Side-chain replacements in an antibody Fv modelled against YrkI

The starting design was an antibody Fv that sat, mainly through its heavy chain, against helices and adjoining loops of YrkI, a putative sulfur carrier protein from Bacillus subtilis. Every structure and effect on binding described here came from computational prediction rather than measurement.

Target sequence: MKSDKVLDAKGLACPMPIVRTKKAMNELESGQILEVHATDKGAKNDLTAWSKSGGHDLLEQTDEGDILKFWIQKG

Starting design: VH: QVQLVQSGAEVKKPGSSVKVSCKASGYQSEFDIASWVRQAPGQGLEWMGRIFPLSDRINYAQKFQGRVTITADKSTSTAYMELSSLRSEDTAVYYCAREEYFDSDDRKNVYWGQGTTVTVSS VL: QSVLTQPPSASGTPGQRVTISCSGSSSKFRIPGINWYQQLPGTAPKLLIYDDTNRPRGVPDRFSGSKSGTSASLAISGLQSEDEADYYCAAWDLSLDEEVFGGGIKLTVL

The prefixes H: and L: mark the binder's heavy and light chains, and target residues have no prefix. Numbering is sequential along each chain.

H:F31 lay against I18, V19, K22 and W50, while H:I33, H:F52 and H:Y101 gathered around C14, P15 and M16. H:R50 hydrogen-bonded to the backbone of C14, and L:W92 touched A13. Salt bridges joined H:R57 to D40 and D46, H:E30 and H:D103 to K22, and H:D106 to K23. Each step was compared with the baseline, meaning the best design up to that point.

Step 1 combined H:Y101E and H:D103Q in CDR-H3, and predicted affinity fell sharply. The tyrosine had covered P15 and M16, and the aspartate had paired with K22. The variant could not be placed reliably, so its contacts were uncertain, although a charge facing nonpolar side chains was a plausible liability.

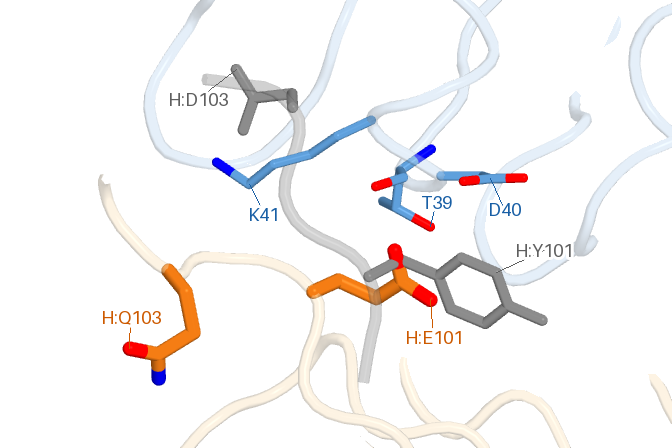
H:Y101E and H:D103Q near T39, D40 and K41, with the old binder laid onto the new pose, old side chains in gray, new ones in orange and target residues in blue. Here and below, any dashes link polar atoms that lie close in one sampled model; a bond that most other predictions lack is treated as absent in the text.

Step 2 made H:D103S alone, and predicted affinity held steady. Serine gave up the salt bridge but touched V19 and K22, which suggested that this charge pair was dispensable. The baseline stayed as it was.

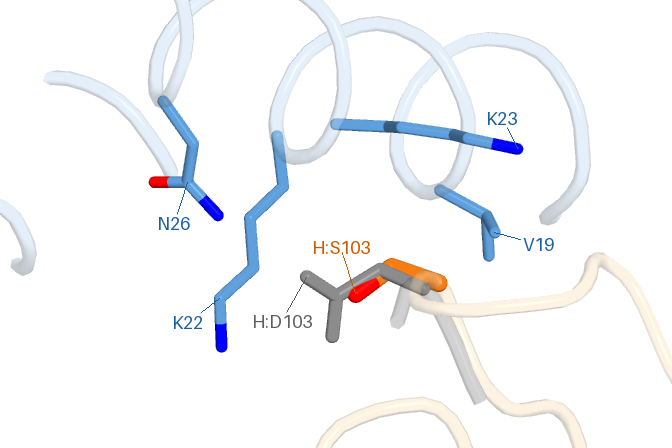
H:D103S beside V19, K22, K23 and N26.

In step 3, H:F102Y scored level with the baseline and was not kept. Either ring only grazed V19, leaving the added hydroxyl little to do at the interface.

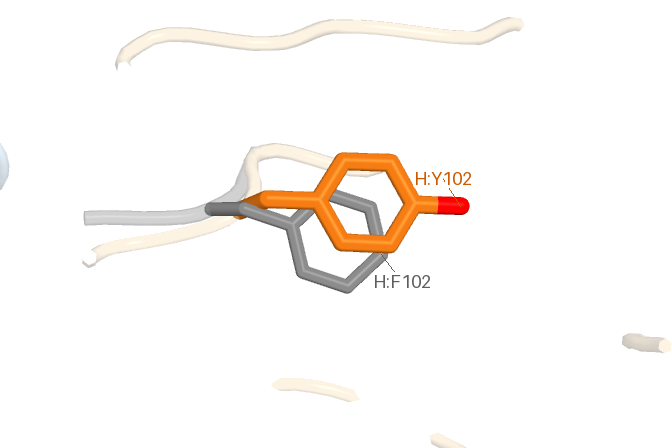
H:F102Y, with no target residue close enough to be drawn.

With H:F52L in step 4, predicted affinity rose slightly. The CDR-H2 phenylalanine had touched C14, P15 and D46, whereas leucine met only C14. Lost contacts did not explain a gain, though the smaller side chain may have fitted more easily. This variant became the baseline.

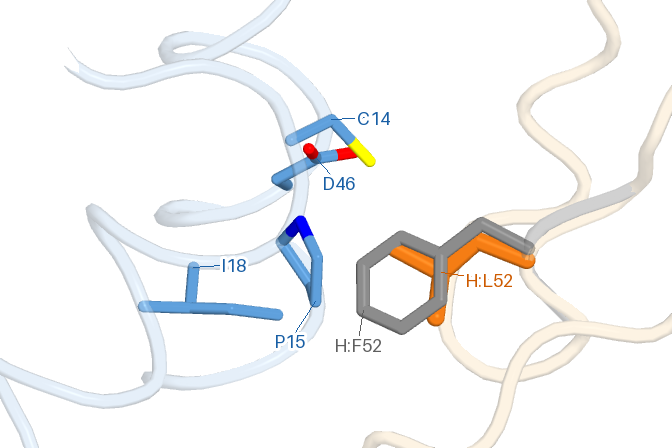
H:F52L beside C14, P15, I18 and D46.

Step 5 paired H:D103A with L:D97E, and predicted affinity increased. Alanine exchanged the K22 salt bridge for nonpolar contact with K22 and K23. In CDR-L3, where the aspartate had made no lasting contact, glutamate came near the like charge of D40, normally an unfavorable arrangement. The contacts gave no clear reason for the gain, and neither replacement could be credited alone. Both were carried forward.

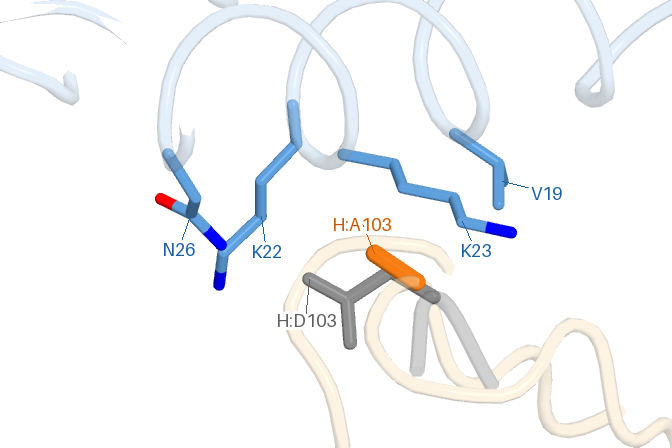
H:D103A beside V19, K22, K23 and N26.

Step 6, L:P32A in CDR-L1, left predicted affinity about the same and was set aside. Proline had merely brushed G11 and alanine had no consistent partner, so little was at stake.

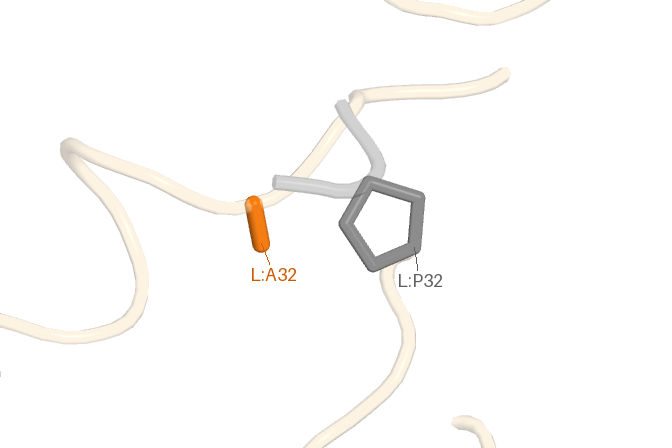
L:P32A, with the old binder laid onto the new pose and no target residue near enough to draw.

Step 7 restored two starting residues through H:L52F and H:A103D, and it scored below the baseline. Phenylalanine regained P15 and D46, and aspartate again paired with K22. Elsewhere, however, hydrogen bonds from H:E30 to W50 and from H:R50 to C14 disappeared, as did the bridge from H:D106 to K23. Those losses may have outweighed the recovered contacts.

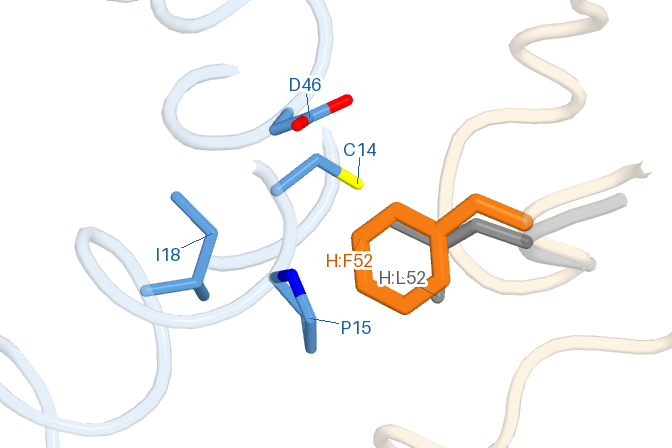
H:L52F beside C14, P15, I18 and D46.

Predicted affinity decreased with H:Y101N in step 8. Tyrosine had spread across P15, M16 and V19, which the short, polar asparagine scarcely reached. This single replacement suggested that the nonpolar patch needed a broad side chain to cover it.

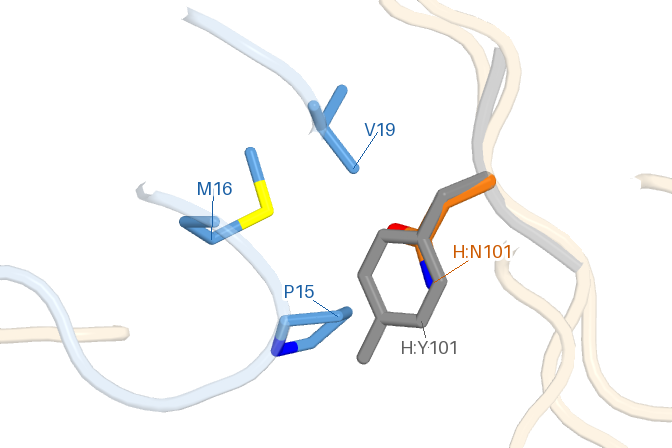
H:Y101N beside P15, M16 and V19.

Step 9 introduced H:F102Q and L:P32I, and the variant scored far below the baseline. Glutamine, like phenylalanine, only skimmed V19. Isoleucine pressed against G11 and A13, where proline had hardly met the target, and H:D106 lost its salt bridge to K23. Extra bulk beside the target loop may have shifted the fit, but the contacts did not account for so large a drop.

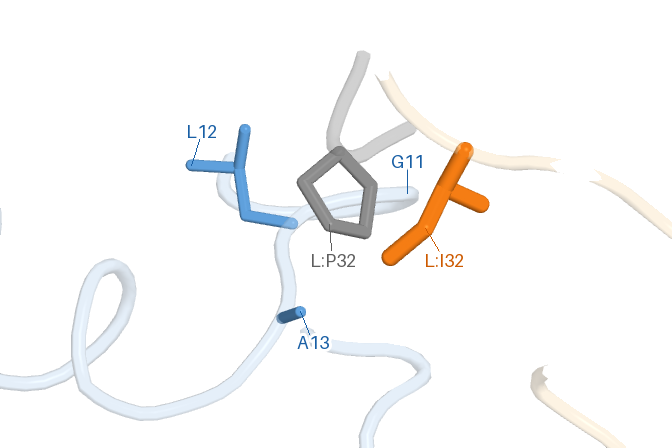
L:P32I near G11, L12 and A13, with the old binder laid onto the new pose.

In step 10, H:A103W with L:I31S left predicted affinity essentially unchanged. Tryptophan kept alanine's contacts with K22 and K23 and reached N26, while the bridge from H:D106 to K23 was lost. Neither residue at L:31 engaged the target steadily. There appeared to be room for bulk at H:103 but no net reward, and the baseline stood.

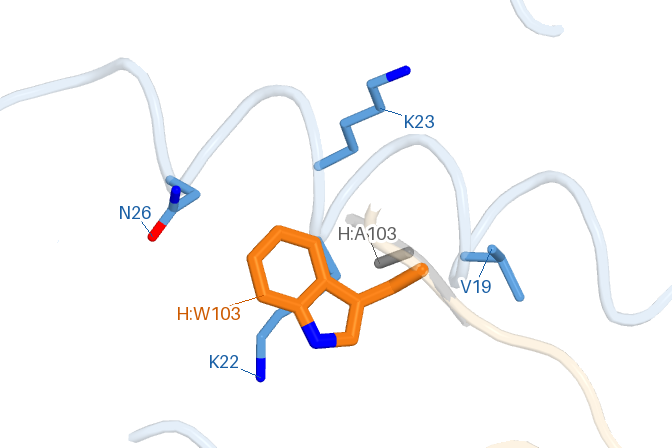
H:A103W beside V19, K22, K23 and N26.

Step 11, H:R50F with L:I31P, scored on a par with the baseline and was not adopted. Phenylalanine still lay against C14 but could not donate arginine's hydrogen bond to its backbone, and L:31 remained disengaged. Covering C14 seemed to be enough in this setting.

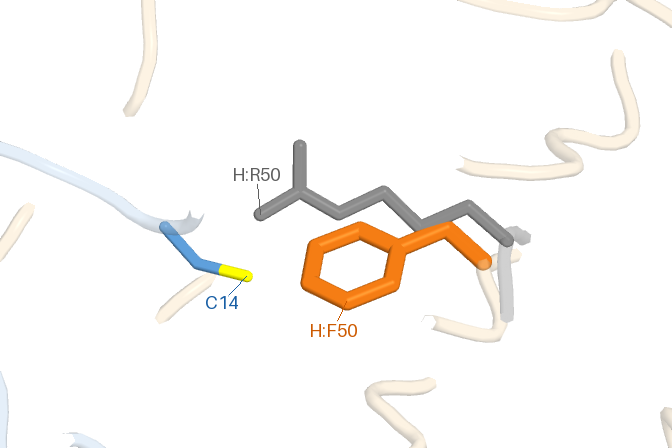
H:R50F beside C14.

Step 12 combined H:R57H with H:F102Y, and predicted affinity rose. In CDR-H2, histidine gave up arginine's salt bridges to D40 and D46, kept its contacts with C14 and G42, and settled against D46 with a hydrogen bond. H:L52 now reached D46 too. At H:102, the faint contact with V19 faded. Since H:F102Y had been neutral earlier, histidine was the likelier cause. Both replacements entered the baseline.

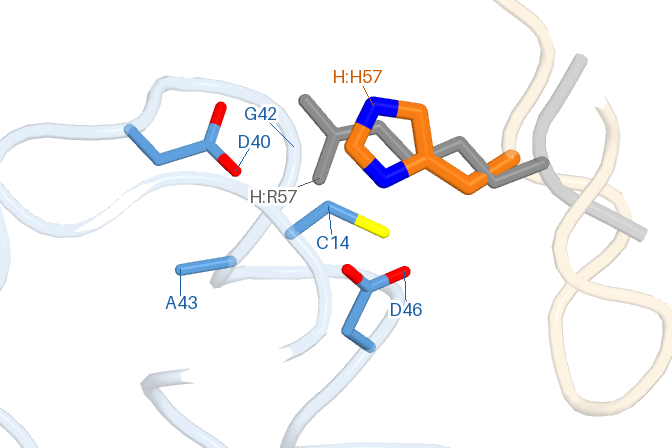
H:R57H among C14, D40, G42, A43 and D46.

With H:I33F and H:H57K in step 13, predicted affinity fell steeply. Phenylalanine in CDR-H1 met C14 and P15 as isoleucine had. Lysine formed a salt bridge to D46 but let go of G42, and H:R50 lost contact with C14 altogether. Crowding by the larger ring, loss of the histidine's fit, or both could have been responsible.

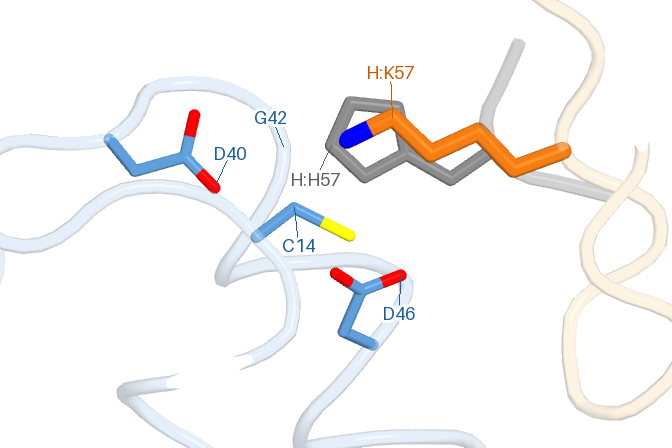
H:H57K among C14, D40, G42 and D46.

Step 14, H:A103D alone, made no appreciable difference to predicted affinity, and alanine was retained. Aspartate touched K22 without forming a salt bridge and no longer met K23. This tolerance cautioned against attributing the results of steps 5 and 7 to H:103 alone.

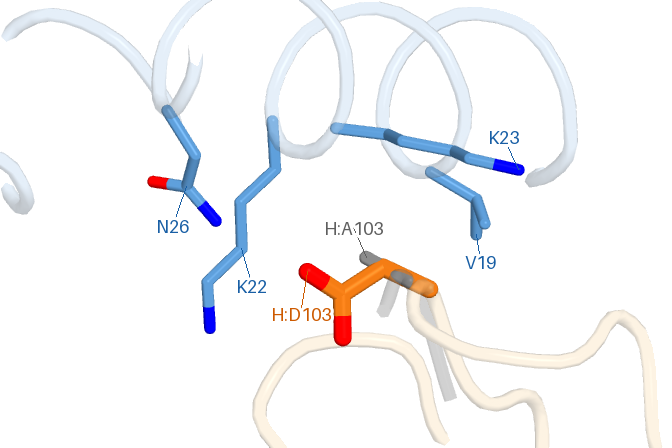
H:A103D beside V19, K22, K23 and N26.

In step 15, H:H57R scored below the baseline. Arginine recovered its bridges to D40 and D46, but close packing against D46 was lost at both H:57 and H:L52. H:R50 also eased away from C14, and L:W92 from A13. This reversal isolated histidine's advantage and suggested that a compact fit mattered more here than complementary charge.

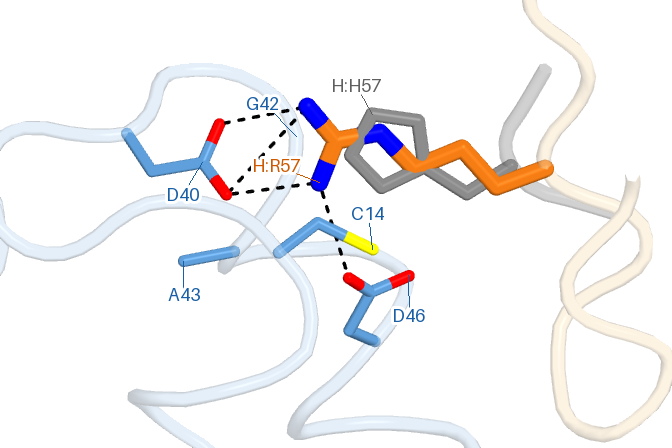
H:H57R among C14, D40, G42, A43 and D46.

Step 16 made H:F31Q and H:L52H, and predicted affinity decreased greatly. Phenylalanine had rested on I18, V19 and K22, and leucine on C14 and D46. No dependable binding arrangement emerged for the variant. More polar side chains probably served these largely hydrophobic contacts poorly, although the two effects could not be separated.

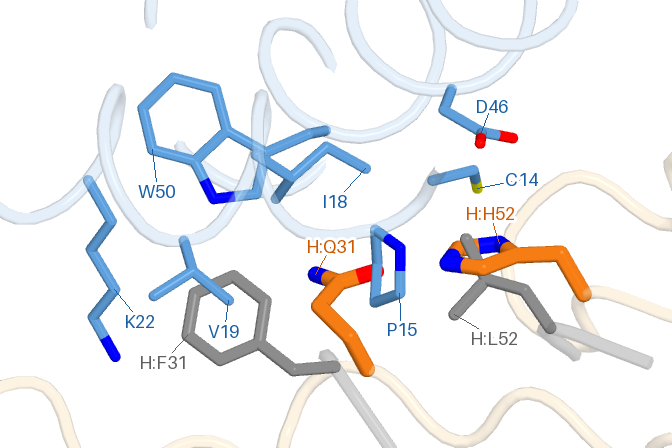
H:F31Q and H:L52H with C14, P15, I18, V19, K22, D46 and W50.

Step 17 joined H:H57F to L:I31L, and predicted affinity fell. Phenylalanine lay against K41 and G42, leaving C14 and D46, while L:31 lost its slight touch on G11 and L12. A ring alone was apparently insufficient at H:57, perhaps because it lacked histidine's nitrogen for bonding to D46.

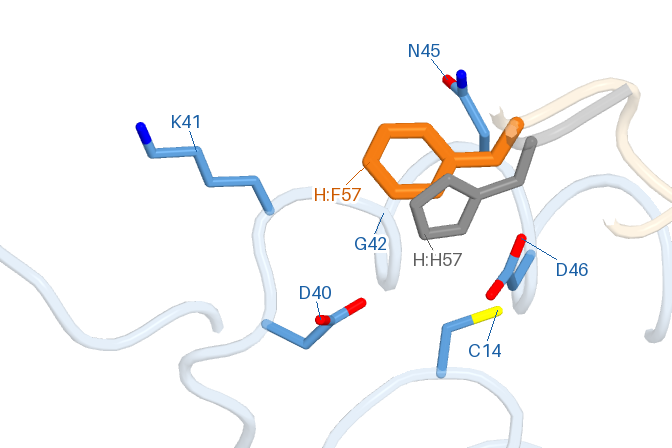
H:H57F among C14, D40, K41, G42, N45 and D46.

In step 18, H:D106E scored about even with the baseline and was not kept. Both acids formed salt bridges from CDR-H3 to R20 and K23. The longer glutamate added packing against them without evident benefit.

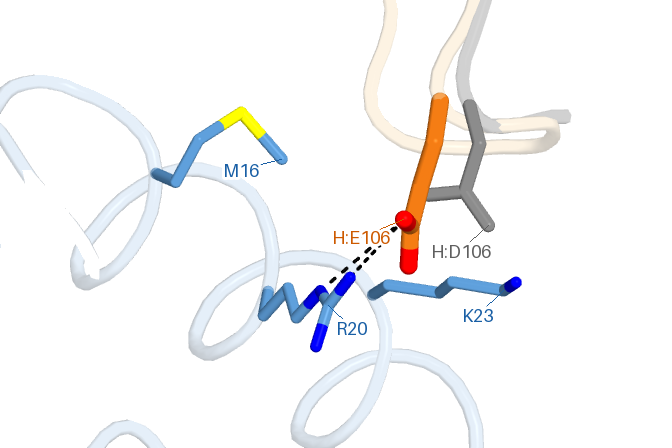
H:D106E beside M16, R20 and K23.

Step 19 combined H:H57R and H:D106E, and predicted affinity decreased. Glutamate preserved the bridges to R20 and K23, while arginine again traded snug contact with D46 for salt bridges, and H:L52 withdrew from D46. The single replacements in steps 15 and 18 pointed to arginine as the cause.

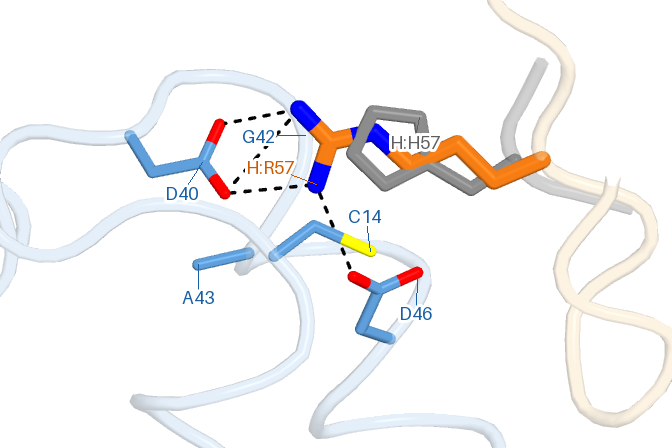
H:H57R with C14, D40, G42, A43 and D46 nearby.

The best design overall was the baseline set in step 12, carrying H:F52L, H:R57H, H:F102Y, H:D103A and L:D97E. It scored far above the starting design, and its interface was predicted with confidence.

Final design: VH: QVQLVQSGAEVKKPGSSVKVSCKASGYQSEFDIASWVRQAPGQGLEWMGRILPLSDHINYAQKFQGRVTITADKSTSTAYMELSSLRSEDTAVYYCAREEYYASDDRKNVYWGQGTTVTVSS VL: QSVLTQPPSASGTPGQRVTISCSGSSSKFRIPGINWYQQLPGTAPKLLIYDDTNRPRGVPDRFSGSKSGTSASLAISGLQSEDEADYYCAAWDLSLEEEVFGGGIKLTVL

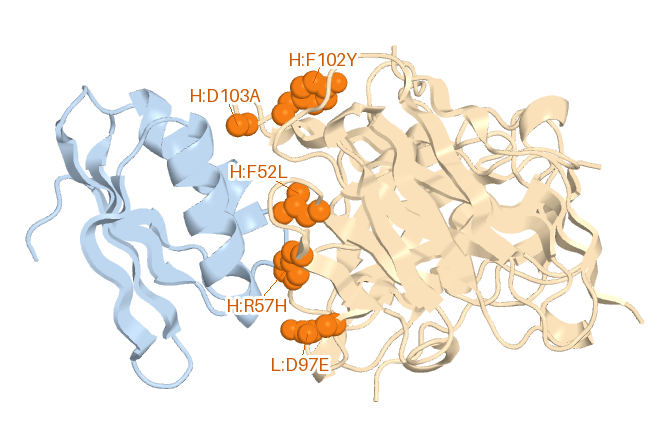
The whole final complex, with the target in pale blue, the binder in pale orange and side chains that differ from the start as orange spheres.

Taken together, the predictions favored hydrophobic cover for C14, P15, M16, I18 and V19, supplied by aromatic rings at H:31 and H:101 and medium-sized aliphatic side chains at H:33 and H:52. Single replacements supported tyrosine over asparagine at H:101 and, slightly, leucine over phenylalanine at H:52, whereas the evidence for H:31 and H:33 came only from pairs. At H:57 they favored histidine, which could both lie against D46 and hydrogen-bond to it. Acids at H:30 and H:106 met the basic residues R20, K22 and K23, with either acid serving at H:106, while H:103 accepted varied side chains.

The predictions argued against a short polar residue at H:101 and arginine at H:57. Less directly, they disfavored lysine or phenylalanine at H:57, more polar residues at H:31 and H:52, glutamine at H:102, and added bulk at H:33 or L:32. Across the series, a close fit around C14, P15 and D46 appeared to do more for predicted affinity than additional salt bridges.